# Fitting a nanobody to a putative acyl carrier protein

A tryptophan near the end of a helix marks this site on the target, a putative acyl carrier protein from Pseudomonadota. The binder is a nanobody, with antigen-binding loops called CDR1, CDR2 and CDR3. Nothing here is measured: all structures and binding effects are computed predictions.

Target sequence: MAEMTIAEHGAAPLPTDGAEPGREERIVQWLREYIADILRLPVEKIEVDASFQQLGLDSSAAVGMTGDLADWLGVEIDPAAAYDHPSIGALAGMLAA

Starting nanobody: EVQLVESGGGVVQPGGSLRLSCAASGFTFSSRVMYWYRQAAGIERELIASIAVFGTTFYVKSVKGRFTISRDNSENTMYLQMNSLRAEDTGLYYCATKDSGPRRVGRKTHWGQGTLVTVSS

Co-folded model of the target and the binder:
Amino acid sequence: MAEMTIAEHGAAPLPTDGAEPGREERIVQWLREYIADILRLPVEKIEVDASFQQLGLDSSAAVGMTGDLADWLGVEIDPAAAYDHPSIGALAGMLAA
Amino acid sequence: EVQLVESGGGVVQPGGSLRLSCAASGFTFSSRVMYWYRQAAGIERELIASIAVFGTTFYVKSVKGRFTISRDNSENTMYLQMNSLRAEDTGLYYCATKDSGPRRVGRKTHWGQGTLVTVSS
């Protein structure tokens, strides 16, 4: 039947009332806001499934982003993580696992 | 505007305990990493503990096992429980946070005014 193609892992369904956003969802939102600020775009324009390169994030910014994300989460993150998981959805999924 | 206000400092004997509080306003507290620093006379401020958004904590060796950092996101407040205090713990204690987002023009660290802890007989 006709179905949504965008209703994917990258879709951000609102949790039910009373439920907290999960770790992956909070990481997705952090990354979207971070990249929107770097690119000076509305957060709504930051596609979760687009690669960081497609979004226009250069290599230096991607490395800085993973460092800042590591600080935010309180964990170590390989500096190459944004190359190995090159979209918001992929990176957030790996870090939440 | 970010505001951080520390409280709970005082004079205690060696082996005593204190609990410091840091009341925060002007930002989304639950989405920020929070830090405790201290400054002894004649020394630069040093990080002593931090707590990340999902609760992972970090302590420097000199306080690990004696100090416990915690946060209450519903009250926008961070705490530092300090036990087994020693004379070398004397100093001005600051809570801190950093601007969120990218390093445009540098990420600013925001500081409170500090609360004094004196450990002496």

Residues are numbered sequentially along each chain, without an antibody scheme. In the starting model, CDR1 and CDR2 meet target Trp72, Leu73 and Gly74, along with Arg23 and Arg26. CDR3 lies against target Tyr34, Asp37 and Ile38, and its Arg107 forms a salt bridge with target Asp68.

Every mutation is in the binder. Each variant is compared with the working design, the best so far, and is carried forward only if it ranks higher.

## Around target Trp72 and Leu73

Binder Ser31 makes a backbone hydrogen bond with target Trp72. Does p.Ser31Lys favour or disfavour binding?

Prediction: It disfavours binding. The variant has no reliable modelled pose, so its contacts are unknown. A long, positive side chain may be awkward near target Arg26.

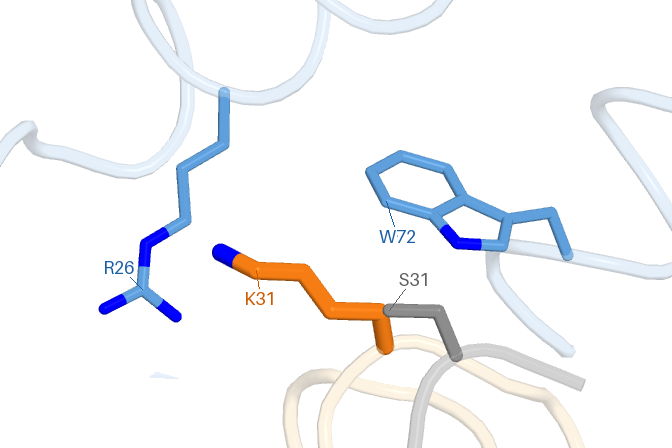
The p.Ser31Lys site, with the old side chain in grey, the new one in orange, and target Arg26 and Trp72 in blue. Only one of the repeated predictions is pictured each time, with dashes for its possible hydrogen bonds; the discussion ignores those that don't recur across predictions.

Binder Val33 rests against target Trp72. What is the call on p.Val33Trp: keep, cut or indifferent?

Prediction: Cut; computed binding worsens greatly. No dependable arrangement of the complex emerges. A bulky indole probably cannot fit where the compact valine meets the target's own tryptophan.

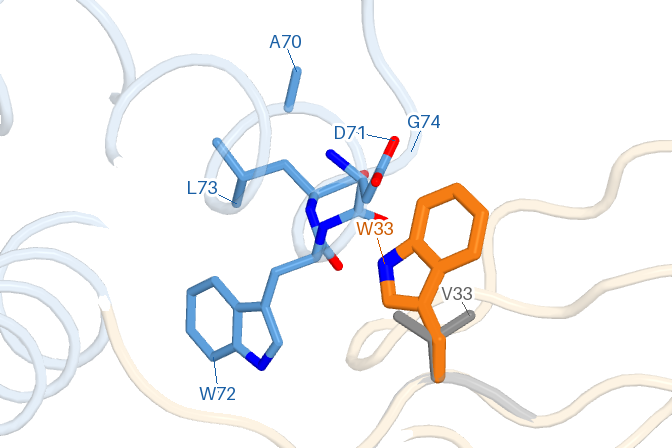
The p.Val33Trp variant laid onto the earlier pose, beside target Asp71, Trp72 and Leu73.

Binder Ala52 touches target Leu73. Is the p.Ala52Asp variant a stronger or a weaker binder than the working design?

Prediction: A much weaker one, with an uncertain placement. Pressing a carboxylate against leucine would strip away its water without supplying a polar partner.

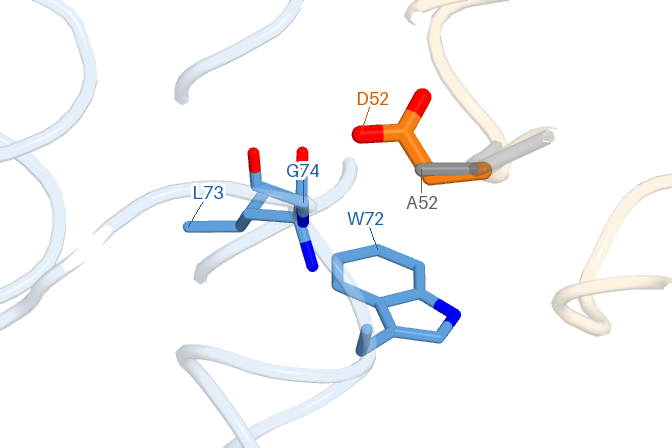
The p.Ala52Asp variant on the earlier pose, with target Trp72, Leu73 and Gly74.

How does binding shift, if at all, when p.Ala52Asn replaces the same alanine beside target Leu73?

Prediction: It shifts sharply downward, and the pose is again unresolved. Asparagine is neutral, so charge alone cannot explain both results. The position seems to need something small and nonpolar.

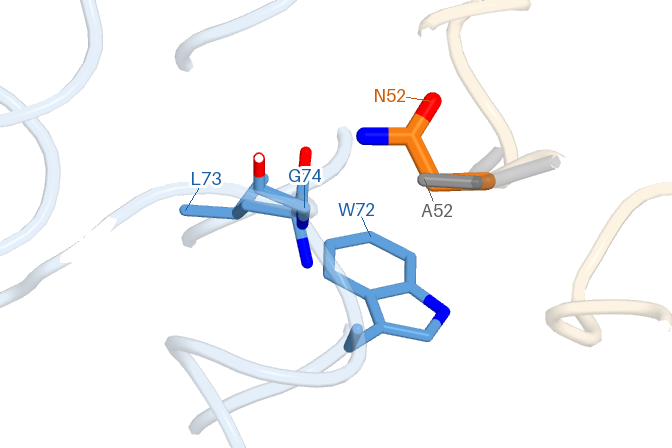
The p.Ala52Asn variant on the earlier pose, with target Trp72, Leu73 and Gly74.

## The target's Tyr34 helix and Trp72 patch

Binder Gly101 only grazes target Tyr34, Asp37 and Asp68. Does p.Gly101Tyr favour or disfavour binding?

Prediction: It does neither appreciably, so glycine stays. The tyrosine hydrogen-bonds to target Glu33 and lies against Glu33, Tyr34 and Asp37. As the pose moves, binder Tyr35 gains a hydrogen bond to target Asp71, and binder Arg103 gains a backbone hydrogen bond and a salt bridge with target Asp37. However, binder Pro102 loses its packing against target Asp37 and Ile38. The gains and losses may cancel.

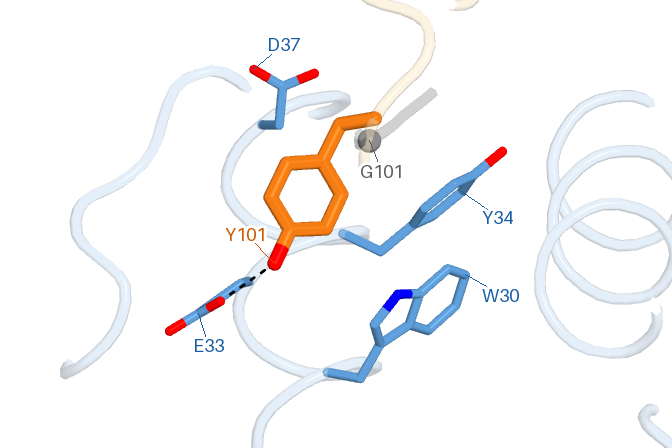
The p.Gly101Tyr site with target Trp30, Glu33, Tyr34 and Asp37.

Binder Val53 sits against target Trp72. Is the call on p.Val53Thr keep, cut or indifferent?

Prediction: Cut; expected binding falls steeply, with no trustworthy pose. Threonine has nearly the shape of valine but trades a methyl for a hydroxyl, which suggests that this contact needs to be nonpolar.

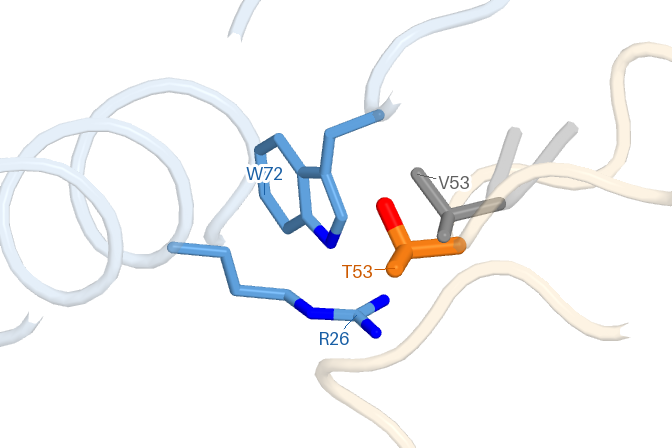
The p.Val53Thr site with target Arg26 and Trp72.

Does p.Ser31Arg, replacing the serine that shares a backbone hydrogen bond with target Trp72, make a stronger binder or a weaker one?

Prediction: A weaker one, whose contacts cannot be assigned reliably. Arginine echoes lysine here, so length, positive charge or both may be responsible.

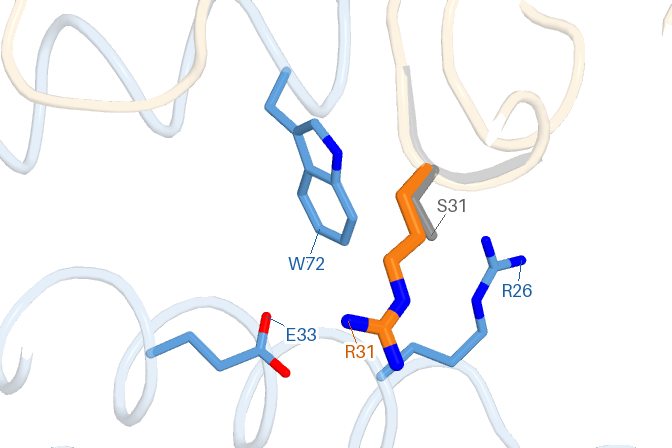
The p.Ser31Arg variant on the earlier pose, with target Arg26, Glu33 and Trp72.

Binder Pro102 nestles against target Tyr34, Asp37 and Ile38. Which way, if any, does binding shift with p.Pro102Glu?

Prediction: It shifts downward, leaving the pose in doubt. Glutamate would bring a negative charge close to target Asp37 and remove a ring that probably suits the neighbouring nonpolar surface.

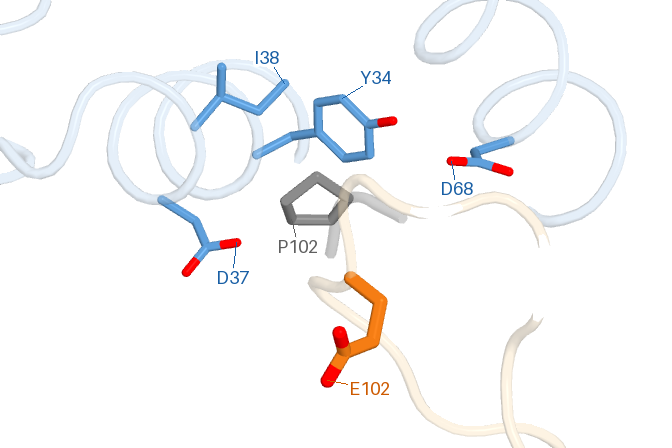
The p.Pro102Glu site with target Tyr34, Asp37, Ile38 and Asp68.

Where binder Val53 meets target Trp72, does p.Val53Tyr favour or disfavour binding?

Prediction: It strongly disfavours binding, and no convincing complex is modelled. Tyrosine is probably too large. Taken with the threonine result, this suggests that both size and polarity are constrained.

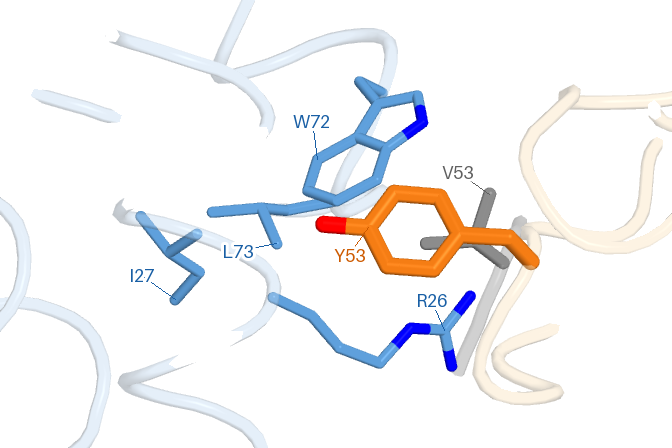
The p.Val53Tyr variant on the earlier pose, with target Arg26, Ile27, Trp72 and Leu73.

Binder Arg104 just brushes target Ile38. What is the verdict on p.Arg104Asp: keep, cut or indifferent?

Prediction: Indifferent; modelled binding is about flat, and arginine stays. The pose changes, and the aspartate finds no lasting target contact. Tolerance of a charge reversal suggests that this side chain contributes little in this design.

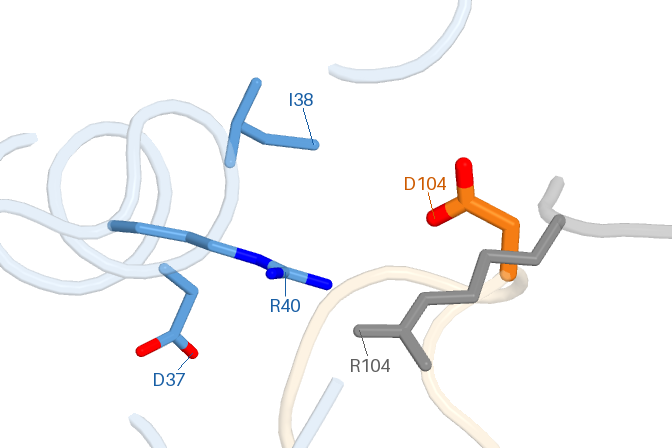
The p.Arg104Asp site with target Asp37, Ile38 and Arg40.

## The target's arginines and the stretch from Trp72 to Gly74

Binder Phe54 lies against target Arg23, Arg26 and Leu73. Which better describes the p.Phe54Glu variant, a stronger binder or a weaker one?

Prediction: A far weaker one, with no settled pose. An acid might seem suited to arginines, but their hydrocarbon stems and flat guanidinium groups can also favour an aromatic ring, as they may here.

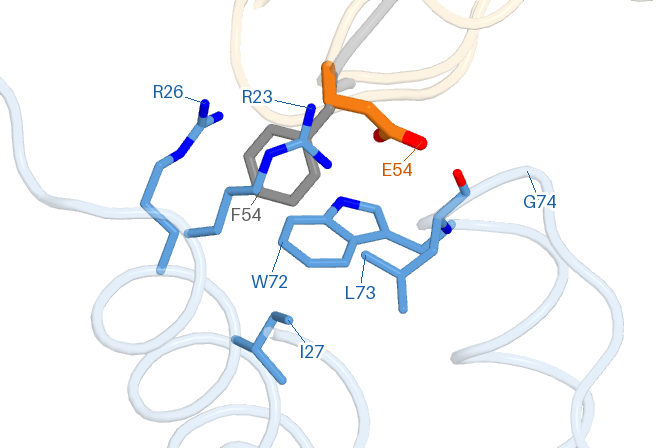
The p.Phe54Glu variant on the earlier pose, with target Arg23, Arg26, Ile27 and Leu73.

How does binding shift, if at all, when p.Phe54Arg replaces that ring against target Arg23, Arg26 and Leu73?

Prediction: It shifts far downward, and the new contacts are uncertain. Charge repulsion may contribute, but since either charge fares badly, lost nonpolar packing is the simpler explanation.

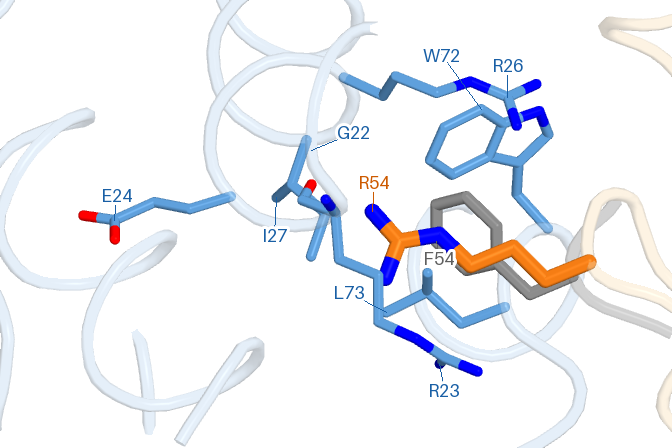
The p.Phe54Arg variant on the earlier pose, with target Arg23, Arg26, Ile27 and Leu73.

Binder Phe58 has no consistent contact with the target. Does p.Phe58Lys favour or disfavour binding?

Prediction: It favours binding, and Lys58 enters the working design. The pose adjusts, with the lysine lying against target Gly74. A flexible side chain with a charged tip may suit this loop edge better than a rigid ring.

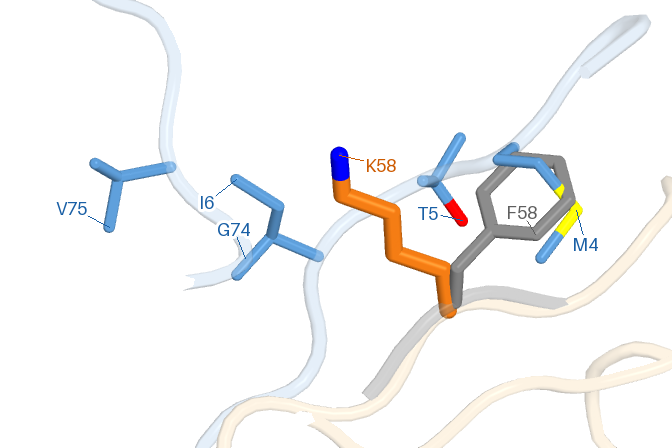
The p.Phe58Lys site, with the old binder laid onto the new pose near target Ile6, Gly74 and Val75.

Binder Phe54 now touches target Ile27 as well as Arg23, Arg26 and Leu73. What is the call on p.Phe54Gln: keep, cut or indifferent?

Prediction: Cut; computed binding worsens severely, without a credible pose. A neutral polar residue fails like the charged ones, strengthening the inference that the hydrophobic ring matters.

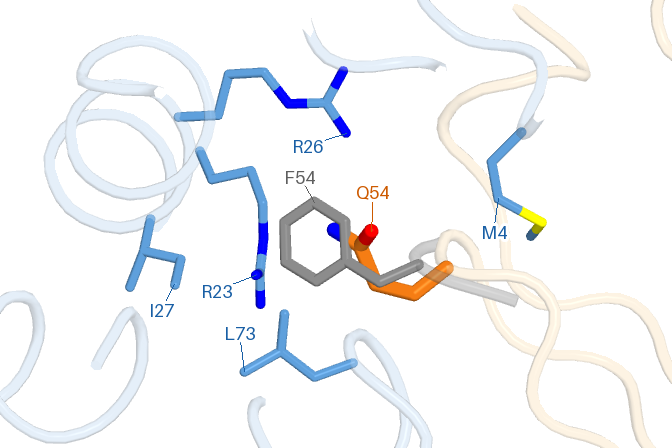
The p.Phe54Gln site with target Arg23, Arg26, Ile27 and Leu73.

Binder Thr57 makes no sustained target contact. Is the p.Thr57Asp variant a stronger binder or a weaker one?

Prediction: Neither; it is expected to bind about equally, and threonine stays. The aspartate's backbone hydrogen-bonds to that of target Ala7. Such a bond may merely replace one made with water.

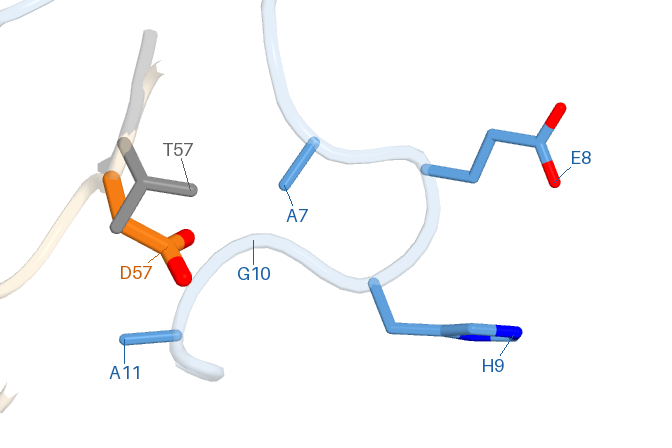
The p.Thr57Asp site with target Ala7, Glu8 and His9.

At the contact between binder Val33 and target Trp72, how does binding shift, if at all, with p.Val33Phe?

Prediction: It drops steeply, and the binder cannot be placed with confidence. As with tryptophan at this position, an aromatic ring probably needs more room than is available.

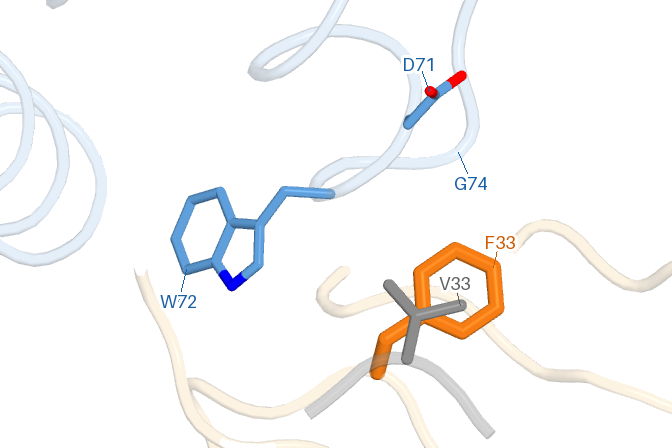
The p.Val33Phe site with target Asp71, Trp72 and Gly74.

Binder Thr56 leans on target Gly74. Does p.Thr56Asn favour or disfavour binding?

Prediction: It favours binding, and Asn56 joins Lys58 in the working design. In an altered pose, asparagine keeps the contact with target Gly74 and adds a hydrogen bond to the backbone of target Leu73. Helix ends often expose unpaired backbone carbonyls, and the amide may reach one that threonine cannot.

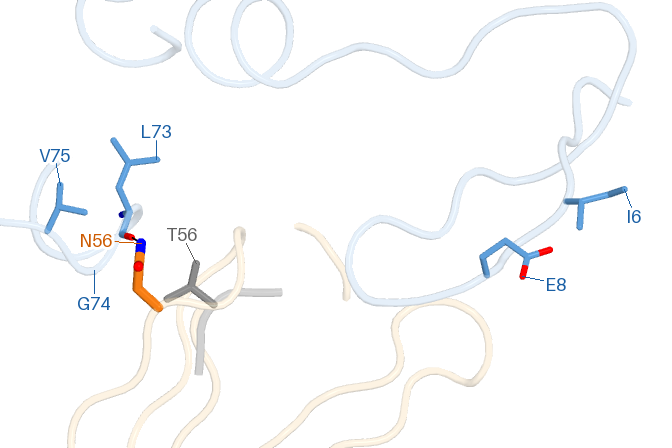
The p.Thr56Asn site with target Leu73, Gly74 and Val75.

## CDR3 beside target Asp37 and Ile38

Binder Pro102 still rests on target Tyr34, Asp37 and Ile38. Is the call on p.Pro102Tyr keep, cut or indifferent?

Prediction: Indifferent; modelled binding is roughly level, so proline stays. The pose moves, and tyrosine lies against target Tyr34 and Ile38. Binder Arg103 loses the packing, backbone hydrogen bond and salt bridge that it makes with target Asp68 in the working design. Unlike glutamate, tyrosine may supply enough nonpolar contact to stand in for proline.

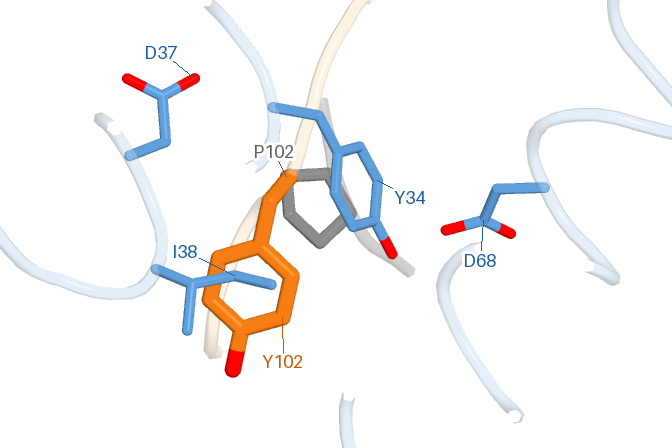
The p.Pro102Tyr site with target Tyr34, Asp37, Ile38 and Asp68.

Binder Val105 scarcely reaches target Asp37. Does p.Val105Leu give a stronger binder or a weaker one?

Prediction: A stronger one, and Leu105 is carried forward. Leucine settles against target Asp37 and Ile38. Its extra length probably closes a gap that valine leaves open.

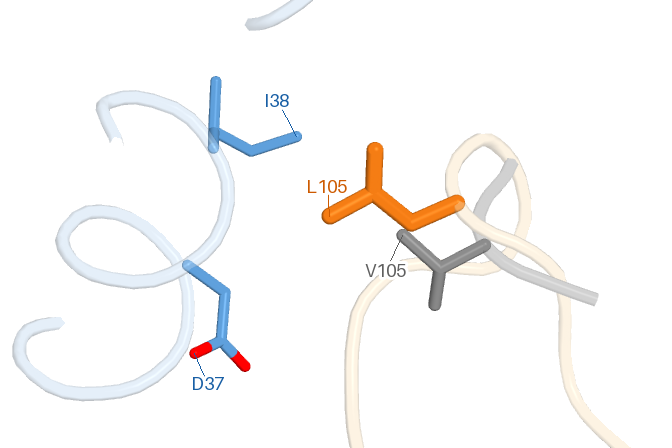
The p.Val105Leu site with target Asp37 and Ile38.

## The whole interface

The best design overall carries p.Thr56Asn/p.Phe58Lys/p.Val105Leu and is predicted to bind far better than the start, in a confidently modelled pose.

Final nanobody: EVQLVESGGGVVQPGGSLRLSCAASGFTFSSRVMYWYRQAAGIERELIASIAVFGNTKYVKSVKGRFTISRDNSENTMYLQMNSLRAEDTGLYYCATKDSGPRRLGRKTHWGQGTLVTVSS

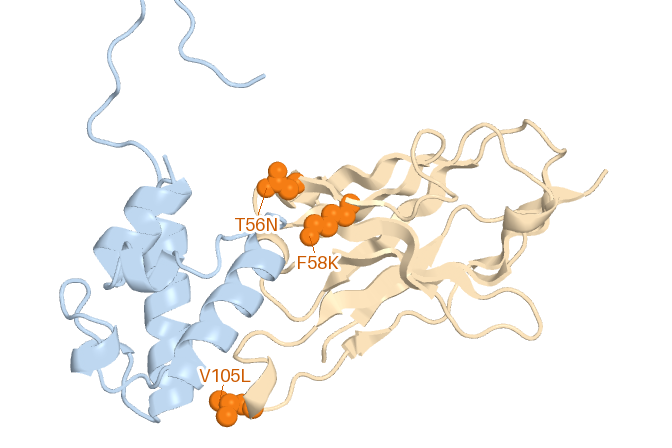
The final complex, with the target pale blue, the binder pale orange and the side chains that differ from the start as orange spheres.

The predictions favour a close, nonpolar fit around target Trp72 and Leu73: compact valines at binder positions 33 and 53, alanine at 52, and phenylalanine at 54, whose ring also reaches target Arg23, Arg26 and Ile27. Binder Ser30 and Ser31 add backbone hydrogen bonds with target Arg26 and Trp72 respectively, while the amide of binder Asn56 bonds to the backbone of target Leu73. Lysine is preferred to phenylalanine at binder position 58, although the final contacts do not explain why.

In CDR3, the predictions favour nonpolar packing by Pro102 and Leu105 against the target helix bearing Ile38, with tyrosine tolerated at 102. In the final model, binder Arg103 forms salt bridges with target Asp68 and Asp71, and binder Arg104 touches target Ile38 and Ala61.

On the binder, the predictions argue against long, positive side chains at 31, aromatic bulk at 33 or 53, polar replacements at 52, 53 or 54, and an acid at 102. They favour preserving the snug nonpolar centre while refining the contacts around it.